A methionine on a helical stretch of the target, a bacterial ferredoxin, meets three antibody residues at once: two hydrogen-bond to its backbone, and one of these joins the third in packing against it. Elsewhere the site offers acidic side chains and a small nonpolar patch. Every structure and outcome here reflects a prediction model's view of the interface, with nothing measured in a laboratory.

The target: MTEQKWQITVDREQCLGSGMCVGMAPEHFTLVDGRSSPIADTVAPDEFVVDAAESCPIEAIRVLAADTGEVIAPGP

The starting antibody Fv: VH: QVQLVQSGAEVKKPGASVKVSCKAFGYDFTKYYYHWVRQAPGQGLEWVGWIRPQGGIINYAQKFQGRVTMTRDTSISTAYMELSRLRSDDTAVYYCARIRYWKNGFDIWGQGTMVTVSS VL: DIQMTQSPSSVSASVGDRVTIACRASESVFNHLNWYQQRPGKAPQLLIYAASNLKSGVPSRFSGSGSGTDFTLTINSLQPEDFATYYCQQSLTLHFTFGGGTKLEIK

Predicted complex (target, then binder):
């Protein structure tokens, strides 16, 4: 039995610093030096992480299945 | 069927408060963000703020900061907006609308609640 | 907050005409720009999301284009039921903003 985990990455070079992901999902994101950063980079599946990733206009947030590397969000 | 149903029209005096409800039907209320948008007679749309039901996370337009409170009751799939210290220029139709991914826009709107503030 | 400017504020046109409505953002919103139609006495309805995607059920005579700061809603072959007010709206930031609206009057 394998418990599903997700890995969160943020491309801080492309991050706008708008605070969108922090506002949408403050459990998972914080600002570090004006840029979005995951609070924990490996988390249990949580749809609000997907919501933030799907809402980012430049796809700076990626969510991957921790065991396979499959992209969970954003979708194509 | 998927819909948002709002509470009925309100008439208030200046200085009072109003609380408008927005009840979700036909889907999981907790999967969406709920925004409130108002429209004064003959005027355009004005964004008021939003709430995420899970966690009660809120964000308000600066203009309404200190006068608006957004809440929810997940057990009855209902979002609320309360506006205090009403004045005549708060007379408007107040809409709730849902969104999940912000790039997808507001796909479902409530029917609107007319709030009239007059002496 | 990002200011959204629509033009024109009103337009009068005939059935069958092509109508173009412009929306400009004070700073880039990328493709996070939505268009709504509001008929008199009704709630707004989503027409186009993410600049150019038609919402399911919206007639193909509606189209959206643009990115960044300059956006256009186009109605090809205007129909009587298209009499309404149209709003653009940015959904990039935590604080959404709407354009001032464009009232379309059918001659």
């Amino acid at each position: 039995m394998t418990e599903q985990k997700w890995q969160i990455t943020v491309d801080r070079e492309q991050c706008l610093g708008s605070g969108m992901c922090v506002g949408m999902a403050p459990e998972h994101f914080t600002l570090v030096d004006g840029r979005s950063s995951p609070i924990a980079d490996t988390v249990a599946p949580d749809e609000f992480v997907v919501d933030a990733a799907e809402s980012c206009p430049i796809e700076a947030i990626r969510v991957l299945a921790a065991d396979t590397g499959e992209v969970i969000a954003p979708g194509p | 069927q998927v819909q948002l149903v709002q509470s009925g029209a309100e008439v208030k005096k200046p200085g009072a408060s109003v609380k408008v409800s927005c009840k979700a039907f036909g889907y999981d209320f907790t999967k969406y963000y709920y925004h409130w948008v108002r429209q004064a007679p003959g005027q355009g749309l004005e964004w008021v703020g939003w709430i995420r039901p899970q966690g009660g996370i809120i964000n308000y337009a600066q203009k309404f900061q200190g006068r608006v409170t957004m809440t929810r009751d997940t057990s009855i799939s209902t979002a609320y907006m309360e506006l205090s210290r009403l004045r005549s220029d708060d007379t408007a139709v107040y809409y709730c609308a849902r969104i999940r991914y912000w790039k997808n826009g507001f796909d479902i709107w409530g029917q609107g609640t007319m709030v009239t503030v007059s002496s | 907050d990002i200011q959204m400017t629509q033009s024109p504020s009103s337009v009068s046109a005939s059935v069958g005409d092509r109508v173009t409505i412009a929306c400009r953002a004070s700073e880039s919103v990328f493709n996070h720009l939505n268009w709504y139609q509001q008929r008199p006495g009704k709630a707004p309805q989503l027409l186009i999301y993410a600049a150019s995607n038609l919402k399911s059920g919206v007639p193909s005579r509606f189209s959206g284009s643009g990115s960044g700061t300059d956006f256009t809603l186009t109605i090809n072959s205007l129909q009587p039921e298209d009499f309404a007010t149209y709003y653009c709206q940015q959904s990039l930031t935590l604080h959404f903003t709407f354009g001032g609206g464009t009232k379309l009057e059918i001659k």

Numbering runs sequentially along each chain and follows no antibody scheme. Binder residues are marked heavy or light, and all others, including that methionine, Met24, belong to the target. Each round makes one mutation in the incumbent, the best design so far, and is judged against it.

## Round 1: heavy Lys31

In silico, histidine in place of heavy Lys31 should not alter affinity. The lysine, in CDR-H1, lies against target Glu47 and forms a salt bridge with it. Histidine keeps the packing without the bridge, which suggests that this charge pair adds little. The incumbent stays.

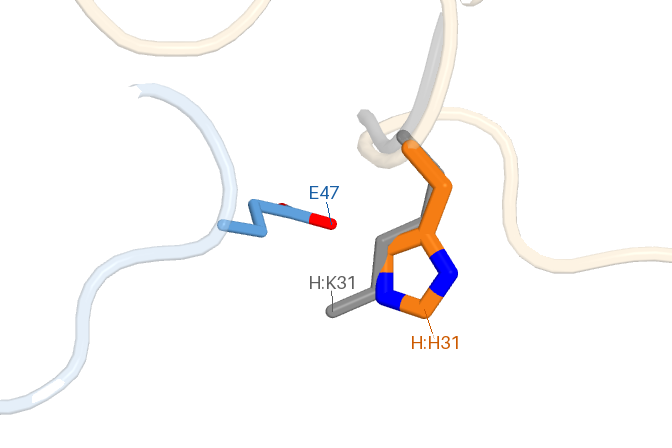
Histidine (orange) in place of heavy Lys31 (gray), with target Glu47 (blue). These views use one predicted model apiece and draw its polar contacts as dashes; some don't hold up in repeat predictions, and the text doesn't count them.

## Round 2: heavy Tyr33

Alanine in place of heavy Tyr33 greatly reduces predicted binding. This CDR-H1 tyrosine rests on Met24 and hydrogen-bonds to its backbone. The alanine variant cannot be placed reliably on the target, so its contacts are unknown. The ring, the hydroxyl or both probably anchor the interface, and tyrosine stays.

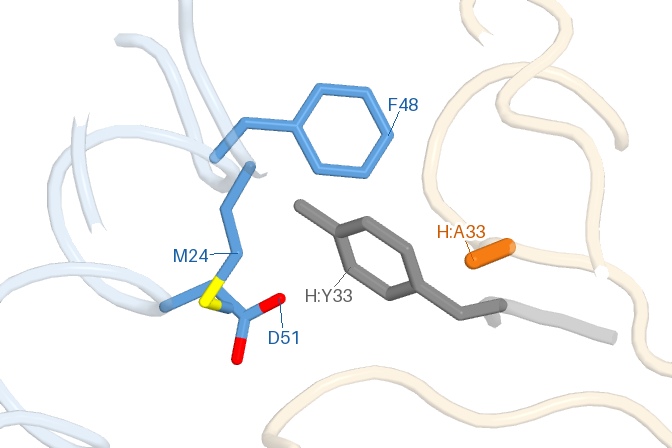
Alanine in place of heavy Tyr33, with target Met24, Phe48 and Asp51.

## Round 3: heavy Arg100

Lysine in place of heavy Arg100 is expected to strengthen binding. Both residues form salt bridges from CDR-H3 to Glu47 and Asp51, but lysine also packs against Asp51. Elsewhere, heavy Tyr33 gains contact with Phe48, and heavy Lys103 gains a hydrogen bond to the Glu54 backbone. The smaller charged group may let the loop settle more snugly on the acidic helix. This variant becomes the incumbent.

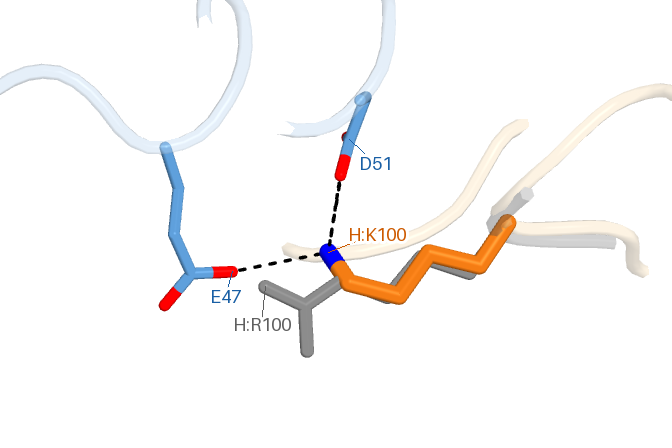
Lysine in place of heavy Arg100, with target Glu47 and Asp51.

## Round 4: heavy Lys103

The variant with valine in place of heavy Lys103 is predicted to bind about as well. Lysine engages Glu54 through packing, a salt bridge and a hydrogen bond to its backbone, whereas valine only grazes it. Exposed polar contacts often barely repay the cost of shedding water, which may apply here. Lysine stays.

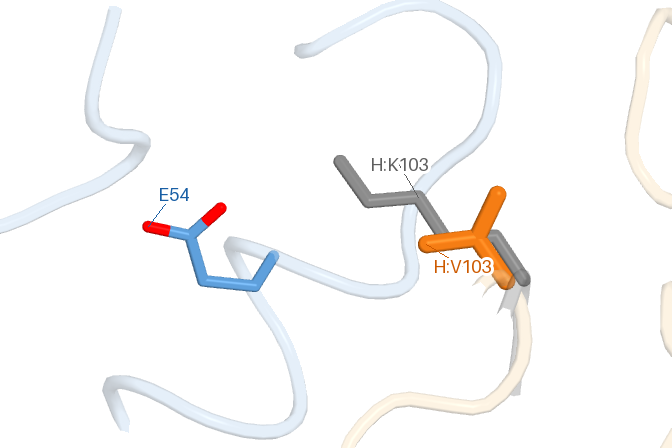
Valine in place of heavy Lys103, with target Glu54.

## Round 5: heavy Asn104

With arginine in place of heavy Asn104, computed binding is tentatively unchanged. Neither residue makes lasting contact with the target from this CDR-H3 position, so the added charge apparently finds no partner. Asparagine is kept.

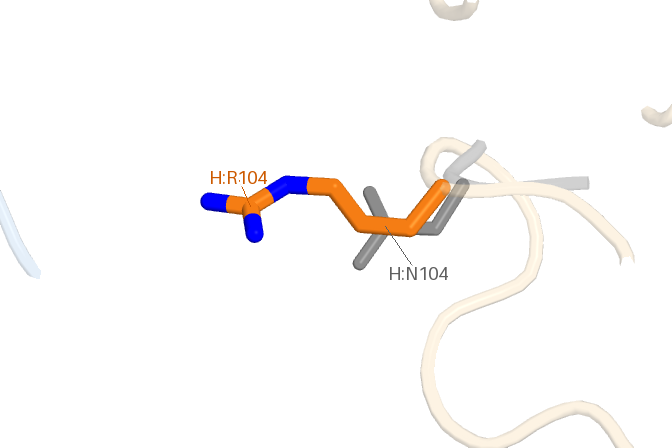
Arginine in place of heavy Asn104, with no target residue near enough to draw.

## Round 6: light His32

According to the prediction, valine in place of light His32 makes the binder no better or worse at holding the target. The CDR-L1 histidine touches Ser55 and Pro57 and hydrogen-bonds to the Ser55 backbone. Valine keeps only Pro57, while light Leu94 picks up Gly19. The hydrogen bond seems dispensable, and the incumbent stands.

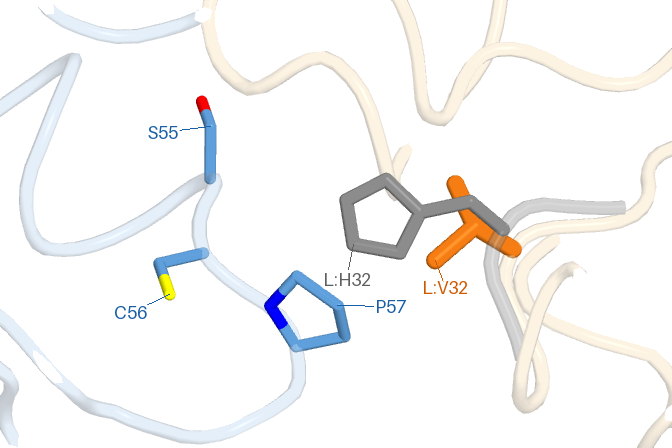
Valine in place of light His32, with target Ser55, Cys56 and Pro57.

## Round 7: heavy Ile57

In silico, lysine in place of heavy Ile57 should lower affinity. Both side chains reach from CDR-H2 to Pro26, and light Leu94 gains Gly19, so the contacts do not explain the loss. A flexible, charged chain may suit the proline ring less well than a compact, nonpolar one. Isoleucine stays.

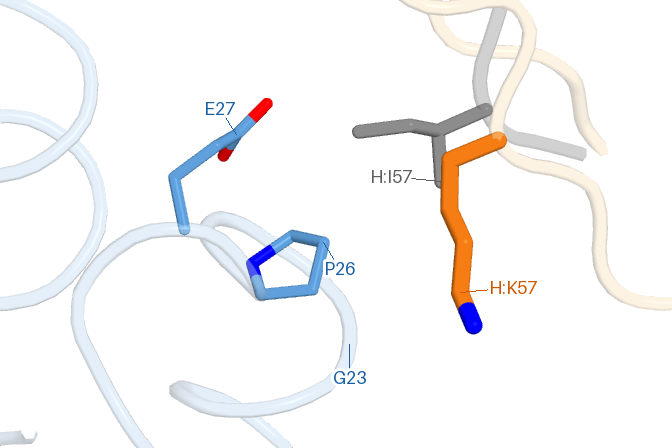
Lysine in place of heavy Ile57, with target Gly23, Pro26 and Glu27.

## Round 8: light Leu94

Glycine in place of light Leu94 reduces modelled binding relative to the incumbent. This CDR-L3 leucine covers Met20 and Gly23, while glycine holds no stable contact. Lost nonpolar packing is the likely cost, perhaps along with a looser loop. The mutation is dropped.

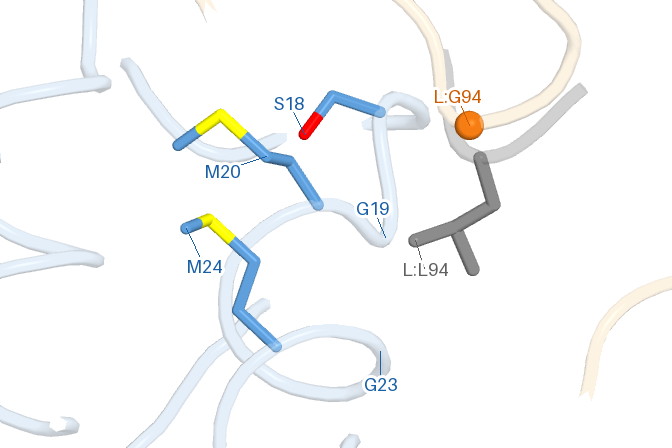
Glycine in place of light Leu94, with target Ser18, Gly19, Met20, Gly23 and Met24.

## Round 9: heavy Trp50

Tyrosine in place of heavy Trp50 is expected to leave binding unchanged. In CDR-H2, either ring lies against Gly23, whose lack of a side chain allows a close approach. Tyrosine adds a hydrogen bond to that backbone, but light Leu94 loses Met20 and Gly23. These changes may cancel, and tryptophan remains.

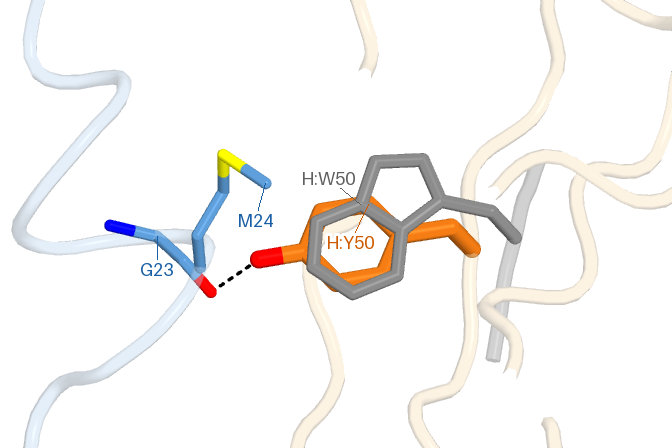
Tyrosine in place of heavy Trp50, with target Gly23 and Met24.

## Round 10: light Leu94

The variant with tyrosine in place of light Leu94 is predicted to bind worse. Tyrosine keeps Gly23 but trades Met20 for Gly19, and heavy Lys103 loses its salt bridge to Glu54. The ring may be too bulky to sit where leucine does, so leucine stays.

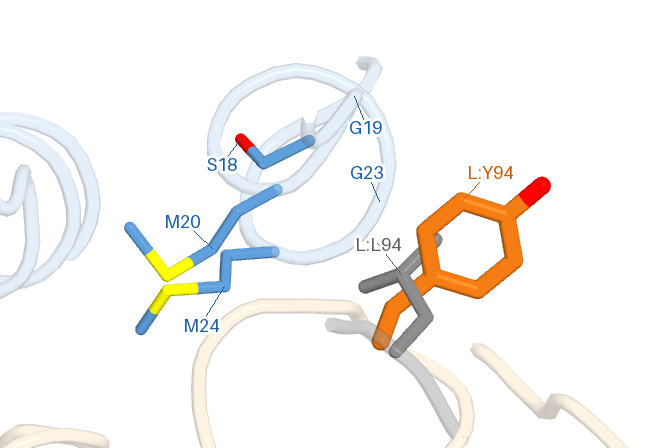
Tyrosine in place of light Leu94, with target Ser18, Gly19, Met20, Gly23 and Met24.

## Round 11: heavy Ile57

With valine in place of heavy Ile57, computed binding appears unchanged. Valine still meets Pro26, although heavy Lys103 loses its hydrogen bond to the Glu54 backbone. Valine shares isoleucine's branch at the beta carbon, and the missing carbon seems unnecessary. The incumbent stands.

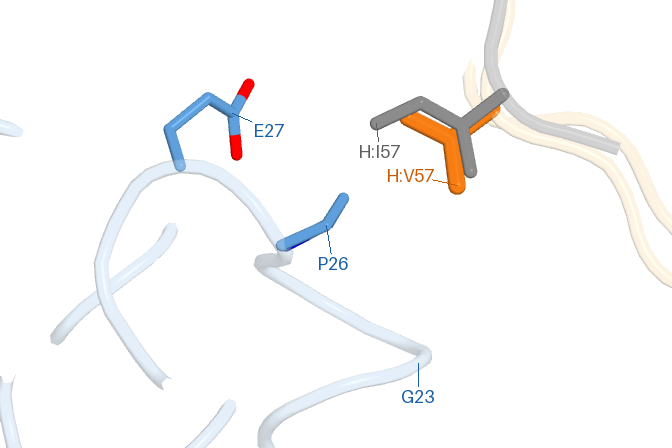
Valine in place of heavy Ile57, with target Gly23, Pro26 and Glu27.

## Round 12: heavy Ile57

According to the prediction, leucine in place of heavy Ile57 makes the binder worse at holding the target. Leucine also touches Pro26, so the contacts offer no reason. Shape is a plausible one: isoleucine and valine branch next to the backbone, whereas leucine and lysine do not. Isoleucine is kept.

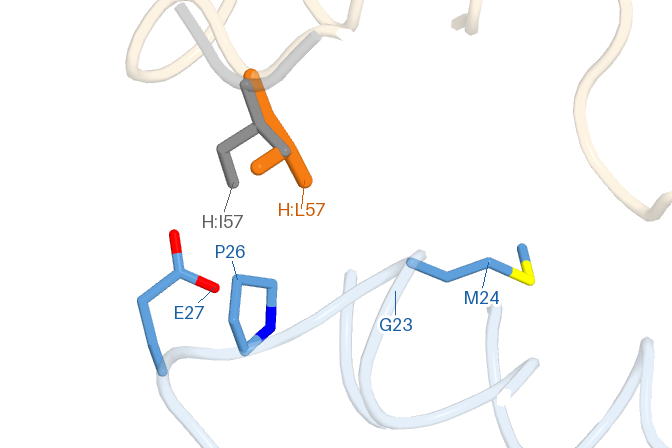
Leucine in place of heavy Ile57, with target Gly23, Met24, Pro26 and Glu27.

## Round 13: light Leu94

In silico, threonine in place of light Leu94 should not alter affinity. Where leucine presses on Met20 and Gly23, threonine just brushes them and Gly19. Given the glycine and tyrosine results, moderate size seems to matter more than tight packing. Leucine remains.

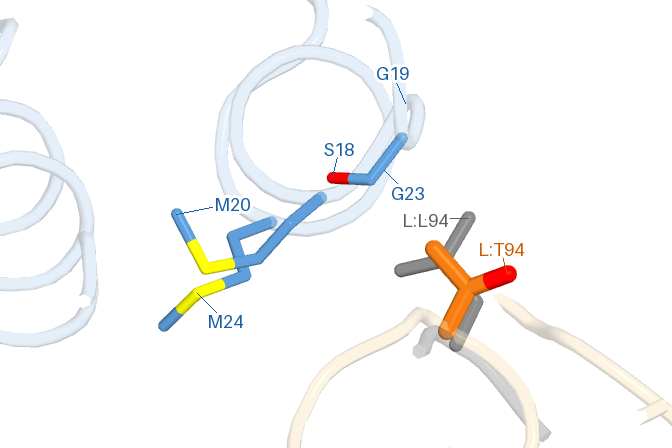
Threonine in place of light Leu94, with target Ser18, Gly19, Met20, Gly23 and Met24.

## Round 14: heavy Trp50

Asparagine in place of heavy Trp50 reduces predicted binding. The packing on Gly23 disappears, although heavy Asn59 gains a hydrogen bond to that backbone. Light Leu94 loses Met20 and Gly23, but it also does so in round 9 without a net penalty, so the missing aromatic ring is the likelier cause. Tryptophan stays.

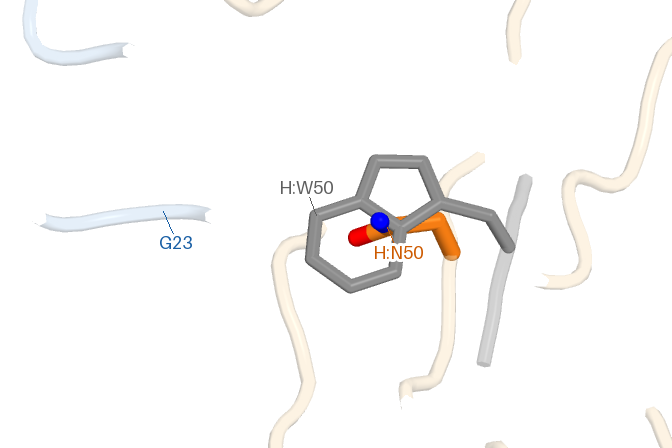
Asparagine in place of heavy Trp50, with target Gly23.

## Round 15: heavy Trp102

Phenylalanine in place of heavy Trp102 is expected to leave binding much as it is. This CDR-H3 position still covers Met20 and Met24 and keeps its backbone hydrogen bond to Ser55, but no longer packs against that serine. Heavy Tyr33 gains Asp51, light Leu94 gains Gly19, and light Phe30 loses Pro57. Either ring seems to suit the methionines, and the incumbent stands.

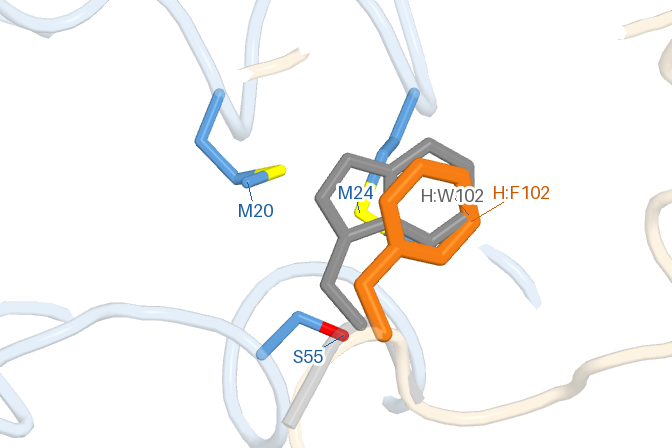
Phenylalanine in place of heavy Trp102, with target Met20, Met24 and Ser55.

## Round 16: heavy Gln54

The variant with arginine in place of heavy Gln54 is predicted to bind about as well. Arginine preserves the CDR-H2 contact with Phe48 and adds a salt bridge to Asp46, while heavy Lys103 loses its hydrogen bond to the Glu54 backbone. The new charge pair may be weak or offset by that loss. Glutamine stays.

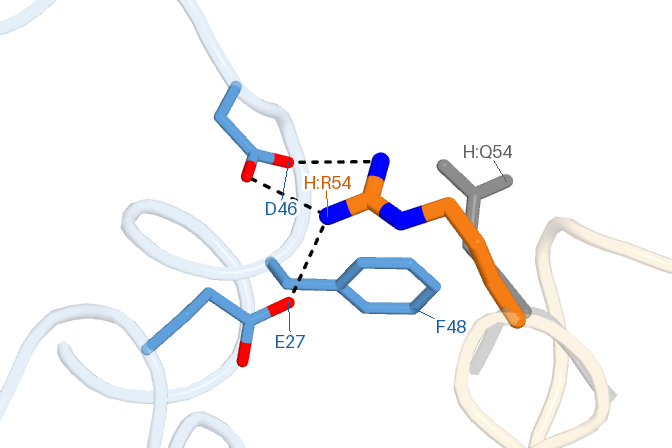
Arginine in place of heavy Gln54, with target Glu27, Asp46 and Phe48.

## Round 17: heavy Tyr101

With asparagine in place of heavy Tyr101, computed binding appears greatly improved. The CDR-H3 tyrosine lies across Asp51 and Glu54, whereas asparagine packs against Asp51 and hydrogen-bonds to it. A small amide donor plausibly suits this acidic surface better than a bulky ring. The gain comes even though heavy Lys100 loses its packing on Asp51 and heavy Lys103 its hydrogen bond to the Glu54 backbone. This variant becomes the incumbent.

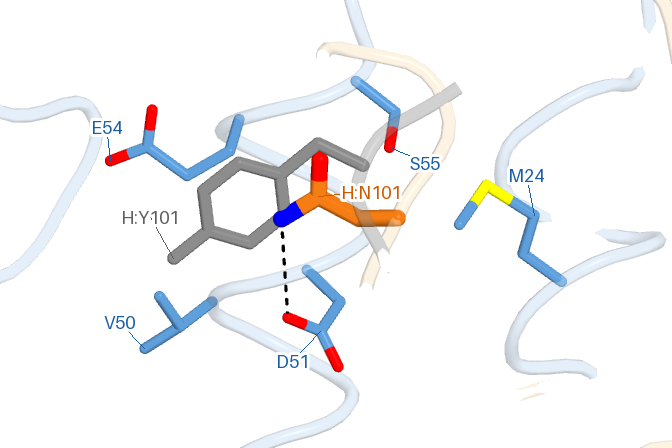
Asparagine in place of heavy Tyr101, with target Met24, Val50, Asp51, Glu54 and Ser55.

## What the predictions favor

The best design has lysine in place of heavy Arg100 and asparagine in place of heavy Tyr101. It is predicted to bind far better than the start, and its interface is modelled with confidence.

Its sequence: VH: QVQLVQSGAEVKKPGASVKVSCKAFGYDFTKYYYHWVRQAPGQGLEWVGWIRPQGGIINYAQKFQGRVTMTRDTSISTAYMELSRLRSDDTAVYYCARIKNWKNGFDIWGQGTMVTVSS VL: DIQMTQSPSSVSASVGDRVTIACRASESVFNHLNWYQQRPGKAPQLLIYAASNLKSGVPSRFSGSGSGTDFTLTINSLQPEDFATYYCQQSLTLHFTFGGGTKLEIK

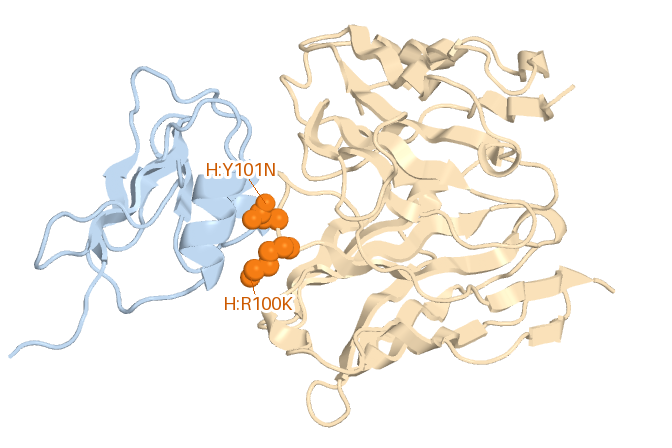
The final complex, with the target pale blue, the binder pale orange and the side chains that differ from the start as orange spheres.

Along the target's acidic helix, the predictions favor lysine at heavy 100, pairing with Glu47 and Asp51, and a compact hydrogen-bond donor, asparagine, at heavy 101. Around Met20, Gly23 and Met24, they favor tyrosine at heavy 33 and a medium-sized residue at light 94, and they accept tryptophan or phenylalanine at heavy 102. An aromatic ring is also preferred at heavy 50, although its Gly23 contact is not evident in the final model. Against Pro26, heavy 57 does best with isoleucine or valine.

Other contacts persist but are untested by mutation. Heavy Arg52 engages Met24, Glu27 and Phe48, light Phe30 covers the nonpolar patch of Leu16, Pro57 and Ile58, and light Leu92 joins it on Pro57.

Extra positive charge at heavy 54 or 104 brings no predicted gain. The predictions argue against alanine at heavy 33, asparagine at heavy 50, lysine or leucine at heavy 57, and anything as small as glycine or as bulky as tyrosine at light 94.